Nanobody replacements against a bacterial HIT family protein

A helix-borne tryptophan, its broad indole ring offering a platform for nonpolar side chains, was the landmark of this site on a bacterial HIT family protein. The binder was a nanobody of 118 residues. All structures and binding outcomes here came from computation, and none was measured.

Target sequence: MKTFGNFDPRSIVAEDDLFTLIWDKYPVSPGHLLIVVKRPVARFQELTDNERSRLMHWMAWSTDHLYSTLQPKPDGINFGLNDGEAAGQTVGQLHFHMIPRYRGDAPDPRGGVRFVLPERARYW

Starting nanobody: QVKLEESGGGLVQAGGSLRLSCAASGRTSSLGLMGWFRQTPGKERELVAAIIGPYDTTHYADSVKGRFTISRDNAKSTVYLQMNSLKPEDTAVYYCAARSFFEPDLYWGPGTQVTVSS

Co-folded model of the target and the binder:
């Protein structure tokens, strides 16, 4: 699997010494954001404790800013990571997805992330 | 809305120095990128240097690394470009640019001419 390579600074939403935040190139929804680790590591277990803590900070920071700045304002967010090829990882550099959700964007949003396995997702 | 006002351009001899300043006004509390681009006639604007927040990570074009330094004041609404060891090739119109964290488009200043004579 390939990494992201270098980002054009104009495409960077925010960054620090450990992570770069970019818009997803193939957004699922308006405001679909990626939190990308700067080290060329692929798997969640390869993150340092410092990186894991900083990832949580970026999730919180991004949540606040997505709700306060996007128009229309999101009504919810799905959070997720594809860790490994079996989970659908296609890029060999860890990136955490934040997918804003909008009332009415799906006919029935129940299940959320359970639909990674659609035939087993329903519990109702 | 953000308004950008540049200063510090002018004529300088090769080997000399200039300091560009760009003050932002208006909605400045969420500026995620501030930076400098330059343009010569017949060419695209090219990135010279940028500061990307909230932790002020710096980026430089290869052609200016080691000679130019970008910085932002404590209030993060003014960006500076210290240009040392200037070369005739640095002659261009320099544009200040800025963007909020979650907006796709850059705001641009009117530009300031920098002319480096040999």

Numbering runs sequentially along each chain and follows no antibody scheme. The tryptophan, target Trp61, lay against Phe101 and Phe102 of the nanobody's CDR3. Nearby, the target presented a stretch running from helical Pro9 and Arg10, through Ile12 and a short strand, to a loop carrying Asp16 and Asp17. The nanobody met this stretch with CDR2, Arg99 of CDR3, and framework residues Phe37 and Leu47.

Trial 1. Y55Q/T57S/F102I made predicted binding weaker than in the starting design. In CDR2, Gln55 kept the tyrosine's contact with target Asp16 but lost Trp58, while Ser57 stayed against target Glu15. In CDR3, Phe102 had reached target Val13, Trp23, Leu33, Trp61, His65 and Leu66. Ile102 retained Trp61 and His65 but otherwise shifted toward Thr69 and Leu70. Binder Ile52 also lost target Glu15. The shorter, branched isoleucine may have filled the hydrophobic patch poorly, though its effect could not be separated from the others. The starting design stayed.

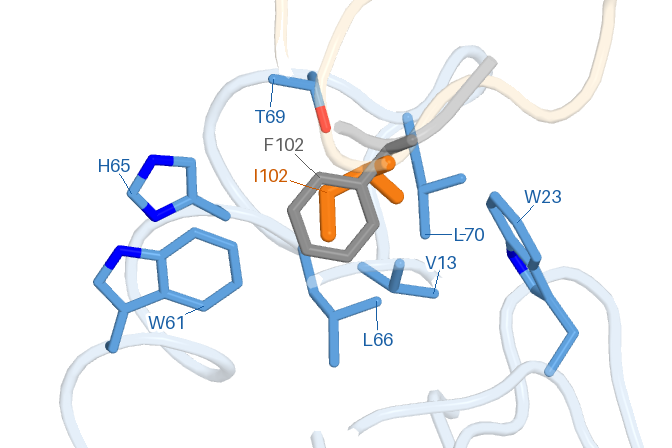
F102I among target Val13, Trp23, Trp61, His65 and Leu66, with the old side chain gray, the new one orange and target residues blue. The close-ups each come from a single predicted structure, whose polar contacts are dashed; only those that persist from model to model count as bonds in the text.

Trial 2. With R99Y, predicted affinity was greatly diminished. Arg99 in CDR3 had hydrogen-bonded to the backbone of target Arg10 and Ile12, and the tyrosine variant could not be placed reliably on the target. A guanidinium group on a flexible stalk can donate to several backbone carbonyls at once, which a rigid phenol probably could not imitate. Arg99 was kept.

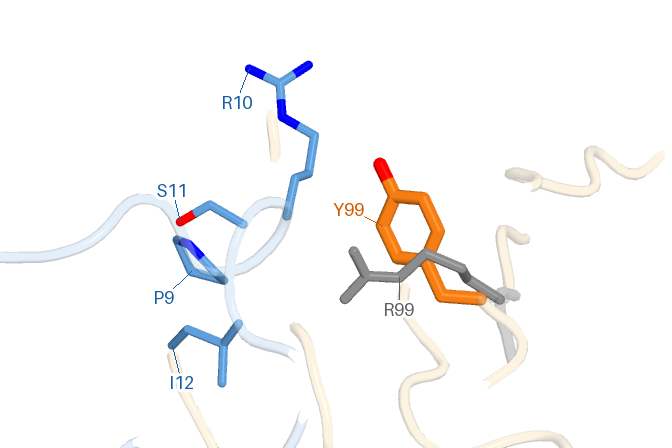
R99Y laid onto the earlier design's pose, beside target Pro9, Arg10, Ser11 and Ile12.

Trial 3. Tighter binding was computed for T57I. Thr57 in CDR2 had rested against target Glu15, and Ile57 kept that contact while extending to Asp16. Even acidic residues have methylene groups to pack against, and the larger isoleucine probably covered more of that surface. This became the best design so far.

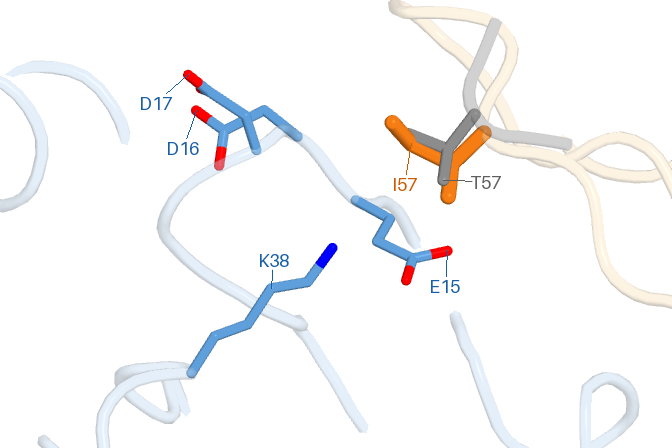
T57I near target Glu15, Asp16, Asp17 and Lys38.

Trial 4. E103L made predicted binding about the same as in the best design so far. Glu103 in CDR3 had no persistent contact with the target. Leu103 touched target Thr69, as did binder Phe102 in this variant, but these additions at the edge of the patch apparently counted for little. The replacement was not carried forward.

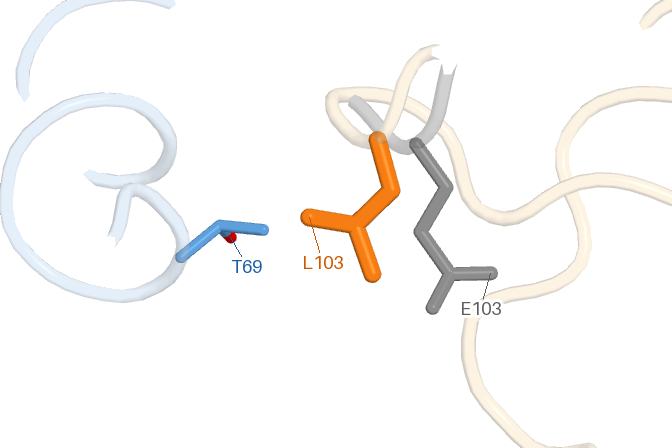
E103L beside target Thr69.

Trial 5. Modelled affinity improved with L33F. The nanobody's Leu33, in CDR1, had only grazed target Pro9 and Arg10, whereas Phe33 settled against both. An aromatic face suits a proline ring and an arginine side chain, and it may have filled a gap that leucine left open. Phe33 joined Ile57 in the best design so far.

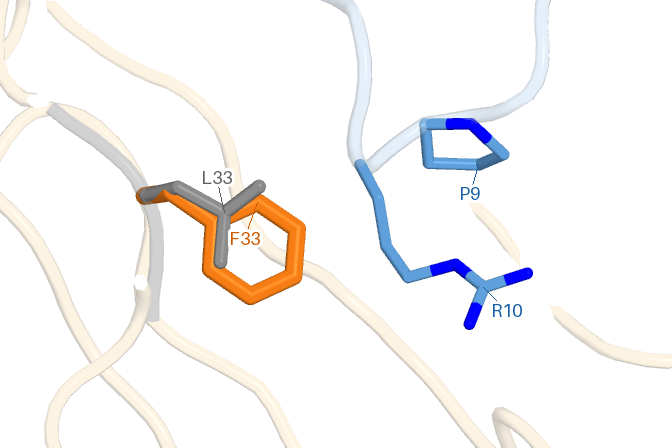
L33F next to target Pro9 and Arg10.

Trial 6. The computation gave tighter binding for F101Y/F102M/L106F, all in CDR3. Tyr101 kept the phenylalanine's contacts with target Ala14 and Trp61 and added His65. Met102 held target Trp23, Trp61, His65 and Leu66, exchanging Val13 for Thr69. Leu106 had lacked a consistent partner, but Phe106 lay against target Arg10. A pliable methionine in the hydrophobic patch and another ring beside the arginine were both chemically sensible, though no single replacement could be credited. All three were carried forward.

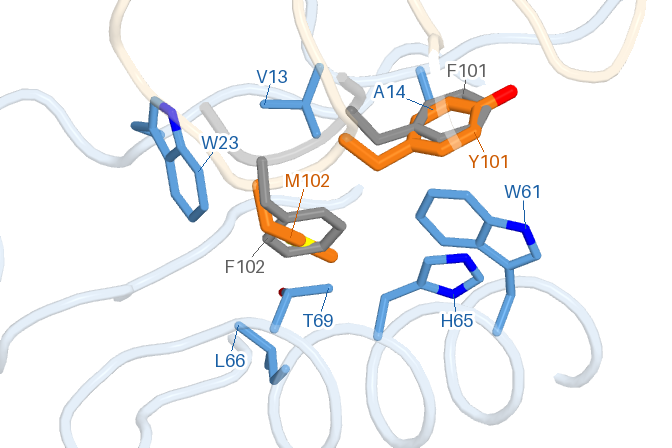
F102M and F101Y among target Val13, Ala14, Trp23, Trp61, His65, Leu66 and Thr69.

Trial 7. Y101T made predicted binding much weaker. Thr101 still touched target His65 and made a backbone hydrogen bond to it, but the tyrosine's contacts with Ala14 and Trp61 disappeared. Binder Met102 lost target Trp61 too. The ring therefore seemed both to bridge the target's strand and helix and to help seat its neighbor. Tyr101 stayed.

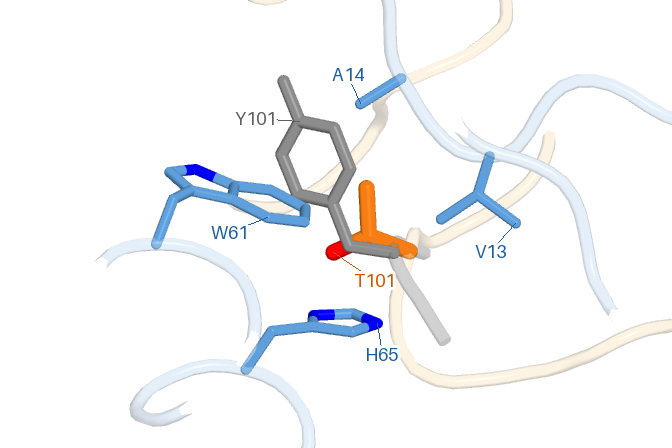
Y101T with target Val13, Ala14, Trp61 and His65.

Trial 8. Predicted affinity was roughly retained with Y55E. Tyr55 in CDR2 had lain against target Asp16 and Trp58. Glu55 kept Asp16, lost Trp58 and gained a hydrogen bond to the backbone of Asp17, while bringing its negative charge close to both aspartates. The new bond may have offset the repulsion and the lost ring contact. The best design so far kept its tyrosine.

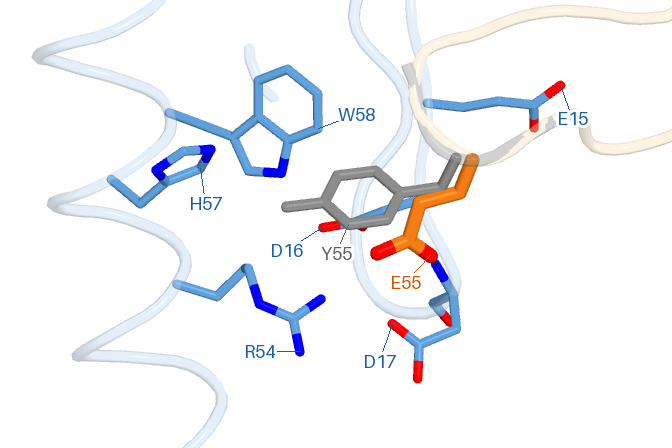
Y55E near target Glu15, Asp16, Asp17 and Trp58.

Trial 9. Far weaker binding was computed for R99Y/M102I/E103Q. No dependable complex emerged, so the new contacts were unknown. The variant removed Arg99's hydrogen bonds to the target backbone, replaced Met102 in the patch around target Trp61, and neutralized the largely unengaged Glu103. R99Y alone had caused a large loss earlier and could have sufficed here. None was adopted.

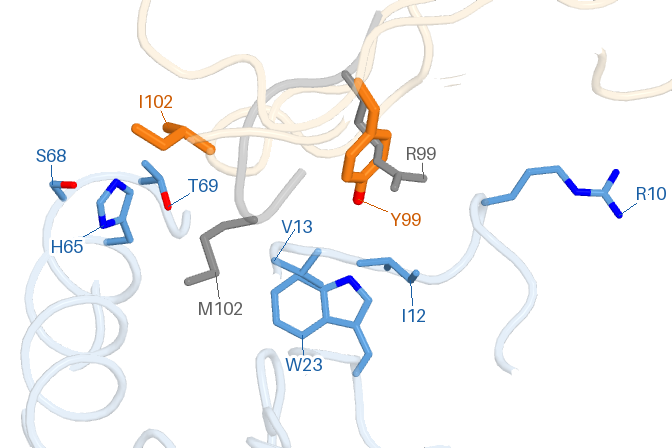
M102I and R99Y laid onto the earlier design's pose, with target Arg10, Ile12, Val13, Trp23 and His65.

Trial 10. F33T/R99S/Y101M made modelled binding much weaker. Phe33 by now touched target Pro9 and Arg10 only lightly, and Thr33 just brushed Pro9 and Ile12. Ser99 grazed target Ile12 without the arginine's hydrogen bonds. Met101 traded target Ala14 and Trp61 for Val13, keeping His65 and adding a backbone hydrogen bond to it. Elsewhere, binder Pro104 gained target Trp23 and binder Phe106 gained Pro9, while binder Phe37 lost target Arg10, and binder Ile52 and His59 lost Pro9. Such widespread changes suggested that the nanobody had shifted on the site. The variant was dropped.

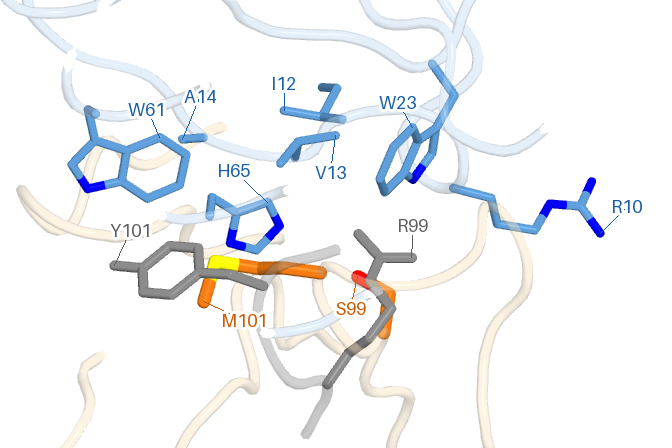
Y101M and R99S with target Arg10, Ile12, Val13, Ala14, Trp61 and His65.

Trial 11. Predicted affinity was sharply diminished by P54V/Y101H/F106N, and the binding arrangement became uncertain. Pro54 in CDR2 had contacted target Trp58, Tyr101 had spanned target Ala14, Trp61 and His65, and Phe106 had lain against target Arg10. Valine could have loosened CDR2, while histidine and asparagine offered smaller, more polar surfaces, but their shares of the loss were unresolved. The best design so far stood.

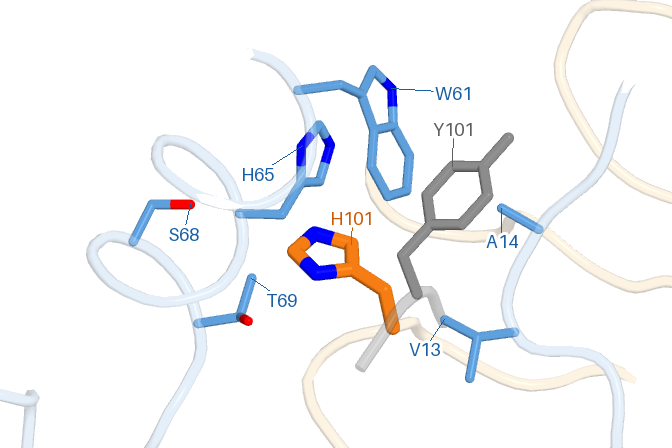
Y101H laid onto the earlier design's pose, near target Val13, Ala14, Trp61 and His65.

Trial 12. For R99M, the computed result was far weaker binding, with no trustworthy placement on the target. Methionine preserves much of arginine's length and flexibility, but its side chain cannot donate hydrogen bonds to the backbone of target Arg10 and Ile12. Together with the tyrosine and serine variants, this pointed to the guanidinium group as the feature that mattered. Arg99 remained.

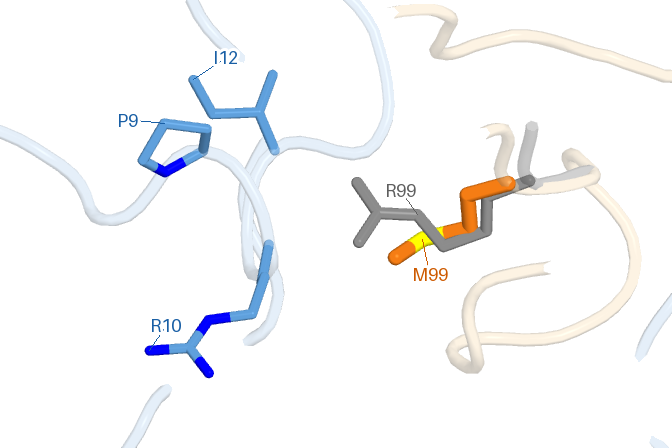
R99M beside target Pro9, Arg10 and Ile12.

Trial 13. Y101L made predicted binding weaker. Leu101 held the tyrosine's contacts with target Trp61 and His65 but no longer reached Ala14. The loss was milder than with threonine, consistent with leucine preserving the tryptophan contact while falling short of the strand. Tyrosine was again retained.

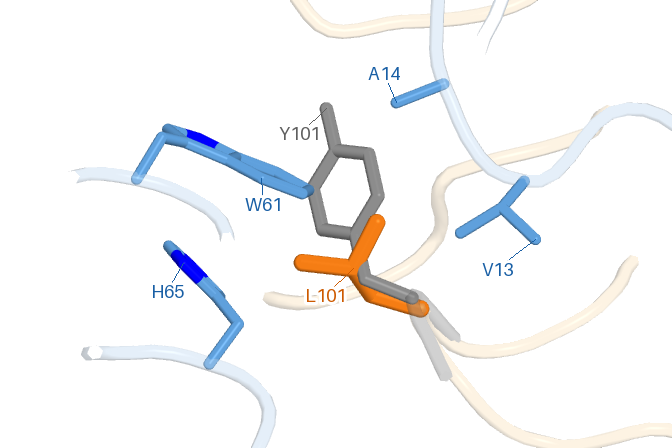
Y101L among target Val13, Ala14, Trp61 and His65.

Trial 14. With Y55M/Y101I/F106Y, expected affinity fell steeply, and the model could not settle on a binding mode. The replacements removed the ring beside target Asp16 and Trp58, put a branched aliphatic group in place of the ring against target Trp61, and added a hydroxyl to the ring beside target Arg10. Since position 55 had tolerated glutamate and position 101 had proved sensitive, Y101I was a plausible cause, though it was not tested alone. None was kept.

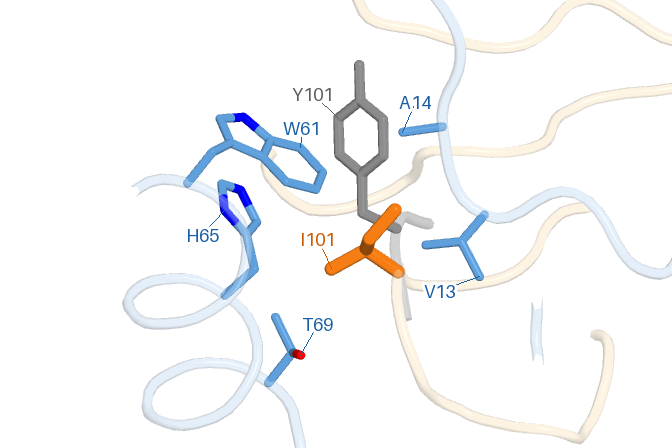
Y101I with target Val13, Ala14, Trp61, His65 and Thr69.

Trial 15. Much weaker binding was computed for F33D. Phe33 in CDR1 had been only lightly in touch with target Pro9 and Arg10, yet the aspartate variant yielded no reliable complex. That light contact did not explain so large a loss. Burying a carboxylate near the proline may have been costly despite the nearby arginine, or the nanobody's own loops may have been disturbed. Phe33 stayed.

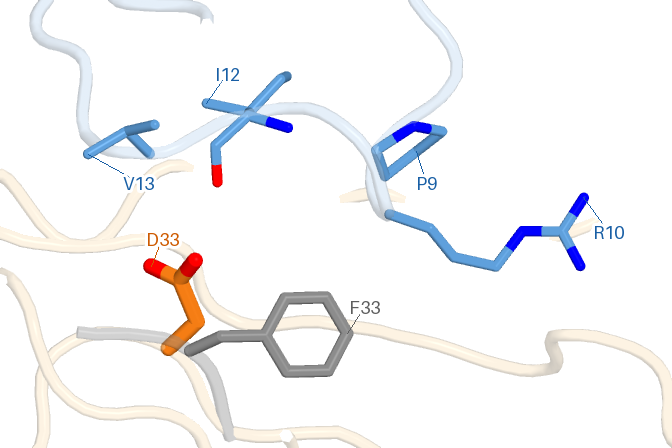
F33D laid onto the earlier design's pose, near target Pro9, Arg10, Ile12 and Val13.

Trial 16. G53Q/Y55N/I57K, all in CDR2, made predicted binding far weaker and left the nanobody's position in doubt. Gly53 had formed a main-chain hydrogen bond with the backbone of target Glu15, while Tyr55 and Ile57 had covered target Glu15, Asp16 and Trp58 between them. A side chain at position 53 may have obstructed that close approach, though the other replacements could also have contributed. Offering lysine to the acidic stretch did not rescue the combination, which was set aside.

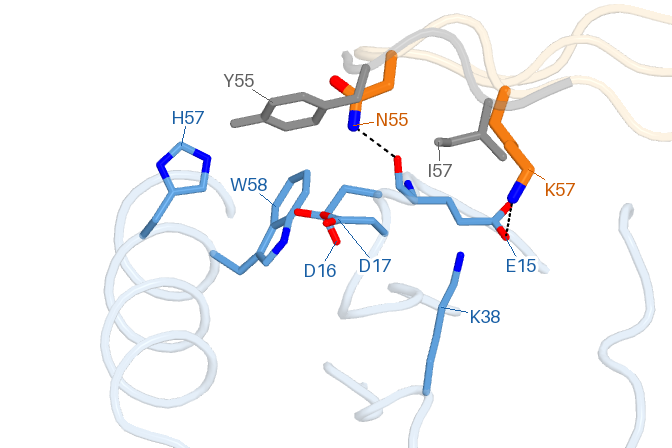
Y55N and I57K near target Glu15, Asp16, Asp17 and Trp58.

Trial 17. Modelled affinity was greatly reduced with I57F/Y101Q/M102V, and no credible complex was obtained. Phenylalanine added bulk where Ile57 had met target Glu15 and Asp16. Glutamine and valine replaced the two side chains lying against target Trp61 and His65, one with a polar group and the other with a shorter one. Stripping that nonpolar cover was a likely, but unproven, cause. The best design so far was unchanged.

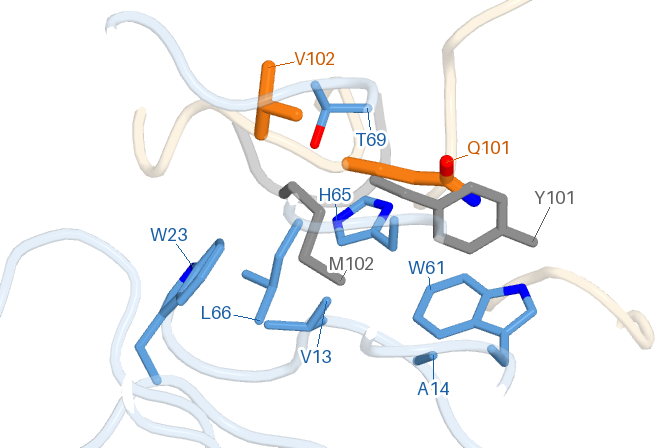
M102V and Y101Q among target Val13, Ala14, Trp23, Trp61, His65 and Leu66.

Trial 18. The computation gave far weaker binding for P54Y. Pro54 had sat against target Trp58, and the tyrosine variant had no well-defined position on the target. Proline both restrains a loop and offers a compact face to an indole ring, so tyrosine may have crowded the site or altered CDR2 beside the Gly53 hydrogen bond. Pro54 was kept.

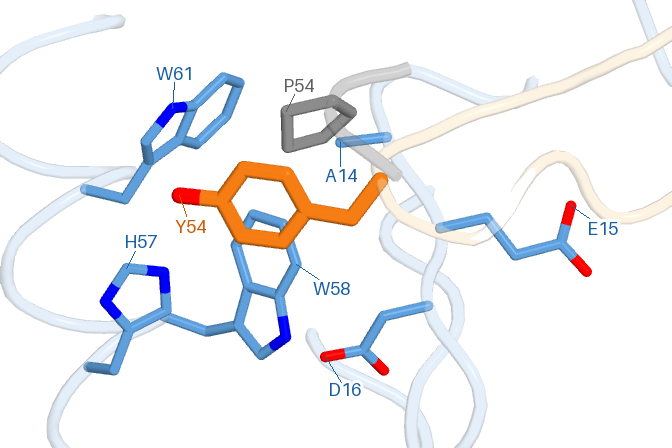
P54Y near target Ala14, Glu15, Asp16, Trp58 and Trp61.

The best design overall was that of trial 6, carrying L33F/T57I/F101Y/F102M/L106F. It was predicted to bind far better than the starting nanobody, and its interface was modelled with confidence.

Final nanobody: QVKLEESGGGLVQAGGSLRLSCAASGRTSSLGFMGWFRQTPGKERELVAAIIGPYDITHYADSVKGRFTISRDNAKSTVYLQMNSLKPEDTAVYYCAARSYMEPDFYWGPGTQVTVSS

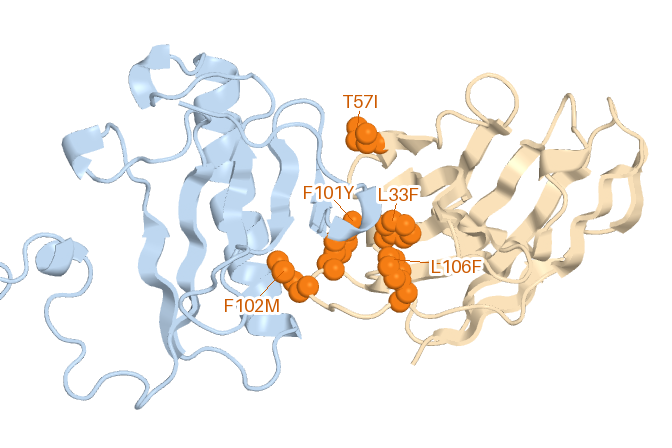
The whole final complex, with the target pale blue, the nanobody pale orange and side chains that differ from the start as orange spheres.

For this target, the predictions favored backbone hydrogen bonds surrounded by well-fitted nonpolar side chains. Binder position 99 called for arginine, bonding to the backbone of target Arg10 and Ile12. Position 101 did best with an aromatic ring spanning target Ala14 and Trp61, with tyrosine also reaching His65. Beside it, methionine or phenylalanine at 102 suited the patch formed by target Trp23, Trp61, His65 and Leu66.

In CDR2, the favored arrangement kept Gly53 bonded to the backbone of target Glu15, Pro54 against target Trp58, and isoleucine at 57 over target Glu15 and Asp16. Binder Ile52 and His59, which were never varied, linked target Pro9 to Glu15. Around target Pro9 and Arg10, the predictions favored phenylalanine at 33, alongside framework Phe37 and Leu47, while Phe106 helped only as part of a combination.

The predictions argued against replacing binder Arg99, shrinking the ring at 101, putting aspartate at 33 or putting tyrosine at 54. Short, branched residues at 102 also fared poorly, though only in combinations. Positions 55 and 103 each tolerated a very different side chain, with no predicted gain.